The target is the paired amphipathic helix from Cordyceps militaris.

Target sequence: MEKQLAEETPGPGFDPAALNGPLSFVLDVQKRLESQPETYQSFLASFQEYQKALASPDASKDKHLAALRTKVVSLLQDHPDLSKEFEQYFAPNK

Starting binder sequence: DELEEELKEIAKELLEEYSEEIKEELKEAGGENIAQVLFLIIADILFKFVDAVEKKSGKEVSPKDARTILAIIAETIKEIIKEIASQ

No experiment stands behind these structures or binding outcomes; all are computed predictions.

The first mutant, A35→E + A43→G, ranks higher than the starting design. Both changes lie in binder helix 2. E35 keeps alanine's contact with target Y89 and also reaches A18, while G43 only grazes target F47, against which alanine packed. Binder Q36 and F39 gain contacts with target L65 and F86, respectively. The helix may sit more snugly, though either change could be responsible. Both are carried forward.

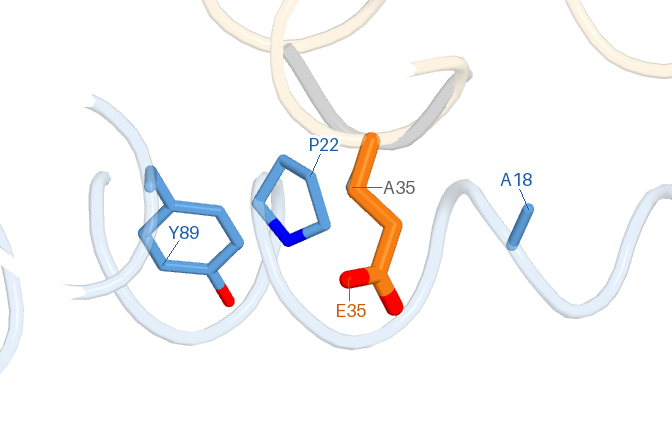
A35→E, with the old side chain in gray, the new one in orange, and target A18, P22 and Y89 in blue. Throughout, dashed lines are the polar contacts of just the one model drawn; only those that persist from model to model count as bonds in the text.

E35→H + I84→V ranks lower than the best design so far. Histidine retains target A18 and Y89 and adds P22, and valine in helix 3 still meets target F14. Despite further gains elsewhere, binder Q36 loses its hydrogen bond to the backbone of target Y89, which may matter more than the added contacts.

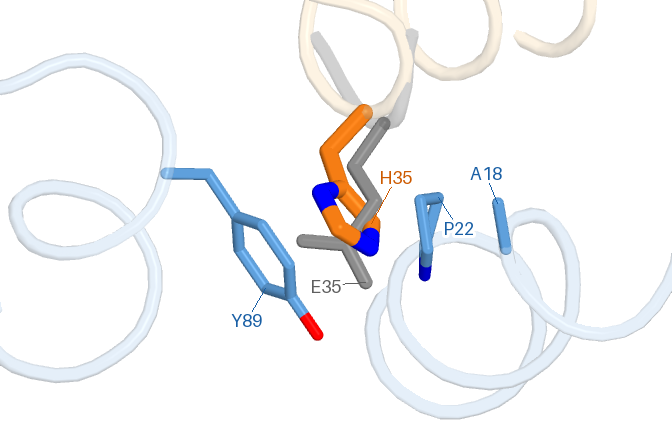
E35→H beside target A18, P22 and Y89.

With F39→I + I84→Y, predicted binding is essentially unchanged. In helix 2, the smaller isoleucine keeps target P22, F47, Y89 and F90 but gives up F25, V26 and F86. Y84 preserves the contact with target F14. Binder L38 and I42 pick up target P22 and V26, respectively, so neighbors may partly compensate for the missing ring.

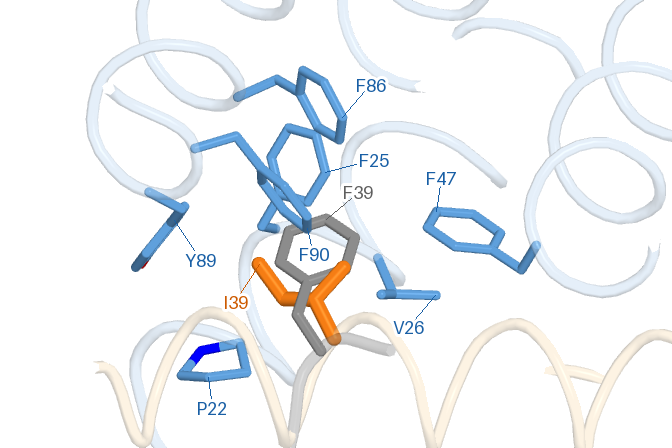
F39→I among target P22, F25, V26, F47, F86, Y89 and F90.

L26→D + L40→N is expected to reduce affinity sharply, and the mutant cannot be placed reliably on the target. Binder L40 had rested against target F47, Y50 and F90, an aromatic patch ill suited to a polar amide. Binder L26, in helix 1, only brushed target F14, but a charge there might disturb the binder's own fold.

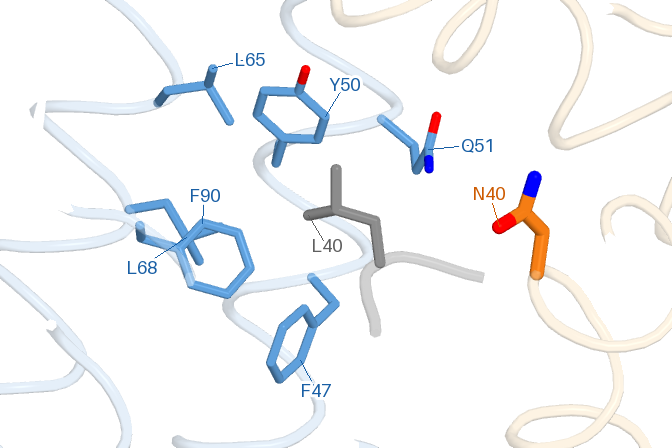
L40→N, overlaid on the earlier design's pose, near target F47, Y50 and F90.

The mutant E25→R + A85→L ranks about level with the best design so far. Position 25, in helix 1, skims target Q51 with either charge. Near the end of helix 3, leucine makes fuller contact with target F14 than alanine did, while binder K82 loses target P16. This trade at the edge of the interface brings no apparent benefit.

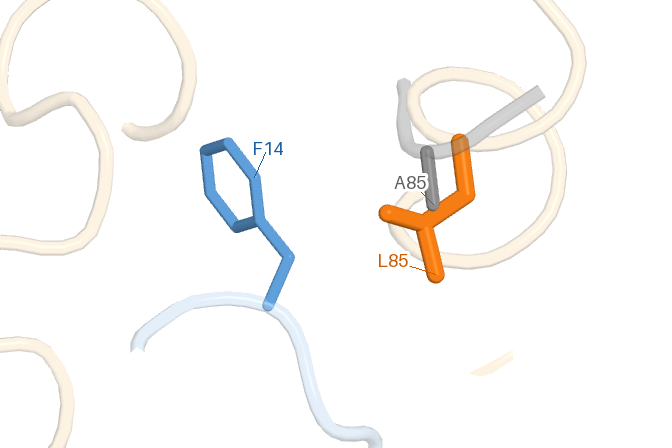
A85→L next to target F14.

Q36→M + G43→D is predicted to impair binding severely. Methionine still touches target F90, but loses L65 and cannot donate glutamine's hydrogen bond to the Y89 backbone. D43 forms a hydrogen bond with target Q48, yet presses a carboxylate against nonpolar L44 and F47. Both the lost backbone bond and the partly buried charge are plausible costs.

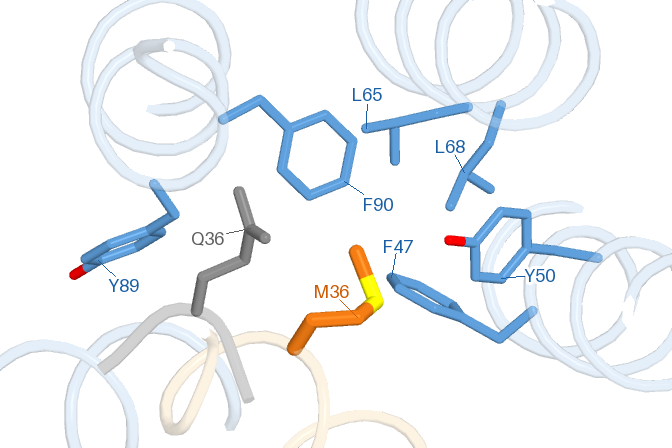
Q36→M with target L65, Y89, F90 and their neighbors.

Combining E35→D + F47→N gives a lower-ranking design. Aspartate keeps the charge and the contact with target Y89, but no longer reaches A18. In helix 2, binder F47 had spread across target L44, A45 and Q48, whereas asparagine meets only L44. Each change covers less of the target, which probably explains the decline.

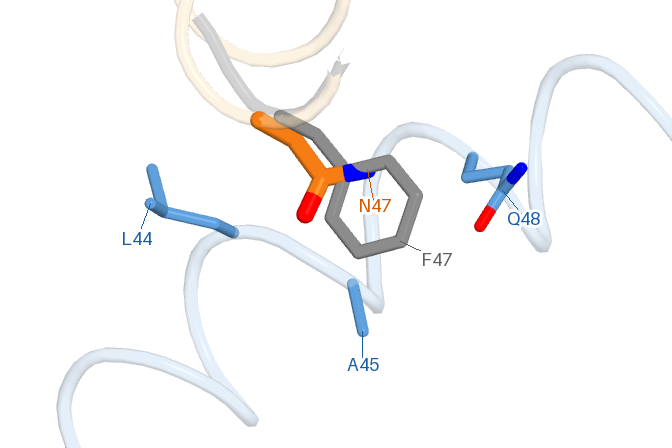
Binder F47→N facing target L44, A45 and Q48.

E35→F + P63→L ranks far lower, and no dependable complex emerges. Before the changes, E35 lay against target A18 and Y89, and P63 against target E34. A rigid ring may crowd the former site, or losing proline may alter the start of helix 3, but there are no trustworthy new contacts to decide the matter.

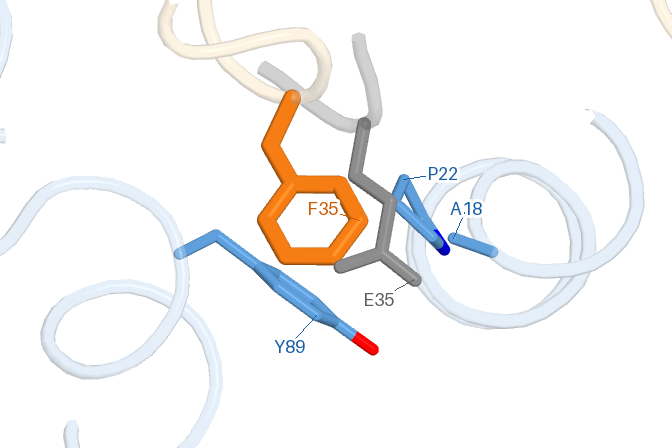
E35→F near target A18, P22 and Y89.

For E35→I + D44→Y, a large drop in affinity is expected, and the binding geometry is uncertain. Isoleucine branches close to the backbone and may fit poorly where flexible glutamate met target A18 and Y89. Tyrosine adds considerable bulk where binder D44, also in helix 2, touched target Q51. The two effects cannot be separated.

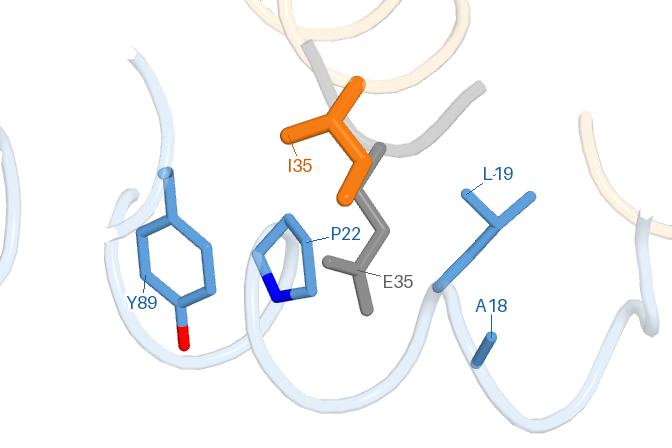
E35→I alongside target A18, L19, P22 and Y89.

I42→W + A74→V is predicted to impair binding greatly, leaving no credible bound arrangement. I42 in helix 2 had contacted target L19 and P22, with A74 in helix 3 against the adjacent target L23. Both replacements are hydrophobic but larger, suggesting that together they overfill a closely fitted region.

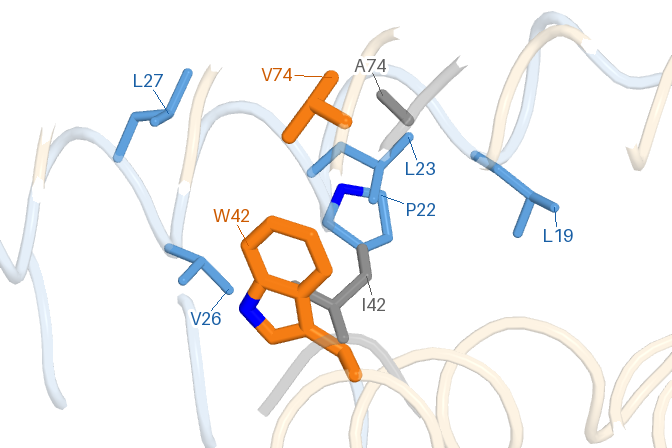
I42→W + A74→V with target L19, P22, L23, V26 and L27.

L40→M + I84→L ranks lower than the best design so far. Methionine retains target F47, Y50 and F90 and extends to L68, while L84 stays on target F14. Binder F39, however, loses target F90. The longer side chain may disturb its neighbor's fit, although the contacts offer no clear explanation.

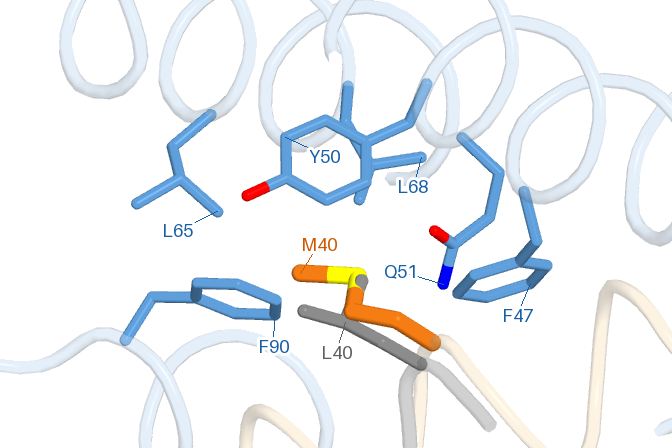
L40→M among target F47, Y50, L68 and F90.

The changes L38→G + I77→N are expected to reduce affinity steeply, and the model finds no convincing way to seat the binder. L38 in helix 2 and I77 in helix 3 had converged on target L19, with L38 also covering A18. Glycine removes a side chain and asparagine introduces a polar one, probably stripping that leucine of its hydrophobic cover. Both also tend to destabilize helices.

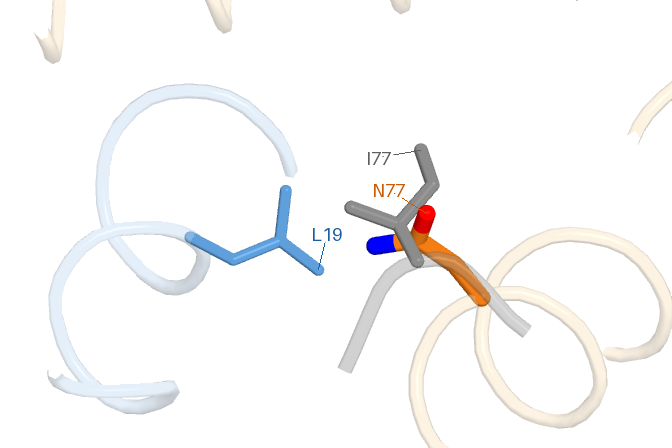
I77→N, superimposed on the earlier design's pose, beside target L19.

E32→K + V50→S is predicted to improve binding. Loop position 32 has no persistent contact with the target before or after. In helix 2, V50 only brushed target L44, whereas serine forms a hydrogen bond with target Q41. The backbone of binder V61 also bonds to Q41, and binder I42 shifts from target P22 to L23. The new polar pairing is a likely source of the gain, though the charge reversal may contribute. Both changes are carried forward into the best design so far.

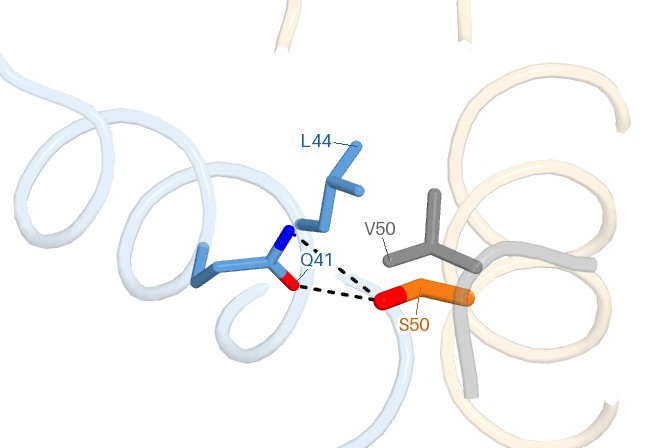
V50→S with target Q41 and L44.

Against this updated design, Q36→R + K48→Q ranks about the same. Arginine preserves the hydrogen bond to the target Y89 backbone and the contact with F90, adding a bond to the A91 backbone while losing L65. Binder Q48, in helix 2, only grazes target Q48. Position 36 thus appears to tolerate another long hydrogen-bond donor, but neither change is kept.

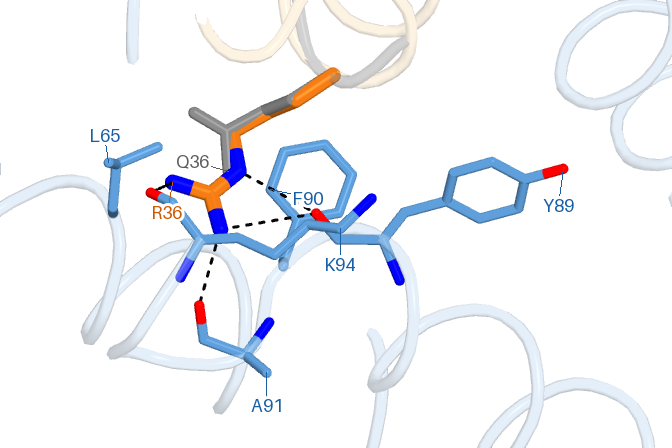
Q36→R near target L65, Y89, F90 and A91.

G43→P + A74→G is expected to reduce affinity. Proline packs against target V26 and F47 where glycine made little contact, while G74 loosens the contact with target L23. The hydrogen bond from binder S50 to target Q41 disappears. Proline may distort helix 2 enough to displace S50, and glycine may weaken helix 3.

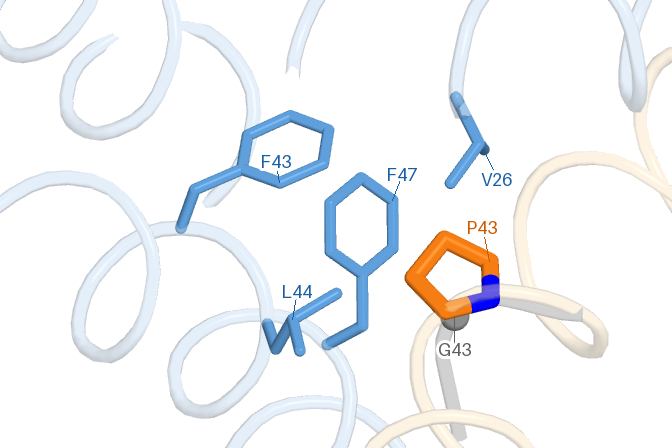
G43→P facing target V26, F43, L44 and F47.

The mutant I42→K + A85→G ranks far lower, with its position on the target unresolved. A85 had no lasting target contact, whereas I42 lay against target L19 and L23. Placing a charge between those leucines is the likelier cause, although glycine could also fray the end of helix 3.

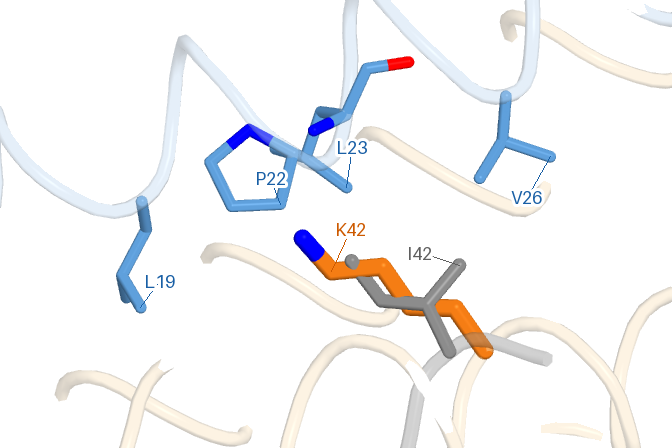
I42→K among target L19, P22, L23 and V26.

The best design overall carries E32→K + A35→E + A43→G + V50→S. It ranks far higher than the starting design, and its interface is predicted with confidence.

Its sequence is: DELEEELKEIAKELLEEYSEEIKEELKEAGGKNIEQVLFLIIGDILFKFSDAVEKKSGKEVSPKDARTILAIIAETIKEIIKEIASQ

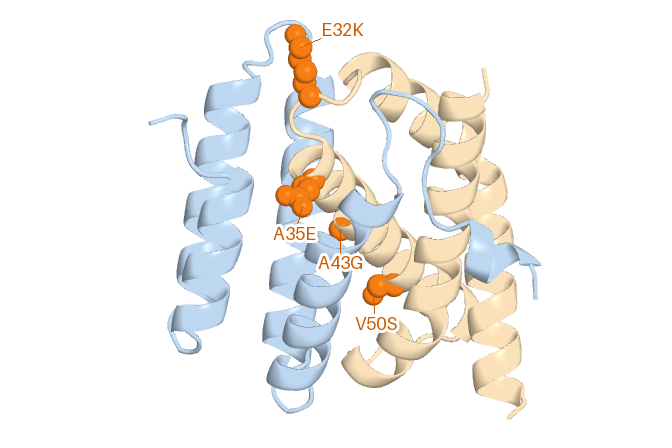
The whole final complex, with the target in pale blue, the binder in pale orange, and side chains that differ from the start as orange spheres.

For this target, the predictions favor a closely fitted hydrophobic face on binder helices 2 and 3, although paired changes make each position's preference an inference. Binder F39 and L40 occupy the aromatic patch around target F47 and F90, with isoleucine apparently tolerated at 39. Binder L38, I42, L70, A74 and I77 supply aliphatic cover for target L19, L23 and their neighbors. Binder L46 and F47 cover target L44, binder I81 and I84 meet target F14, and binder P63 sits against target Q30 to Y40.

Around this face, the predictions favor well-placed polar groups: a long donor at binder position 36 for the target Y89 backbone, serine at 50 for target Q41, and glutamate at 35 spanning target A18 and Y89. Glycine appears to suit binder position 43. The changes to avoid are those seen in lower-ranking mutants, chiefly polar or charged side chains at binder positions 40, 42, 47 and 77, added bulk at 42 and 74 together, large hydrophobic groups at 35, aspartate or proline at 43, and glycine in place of packed side chains at 38 and 74.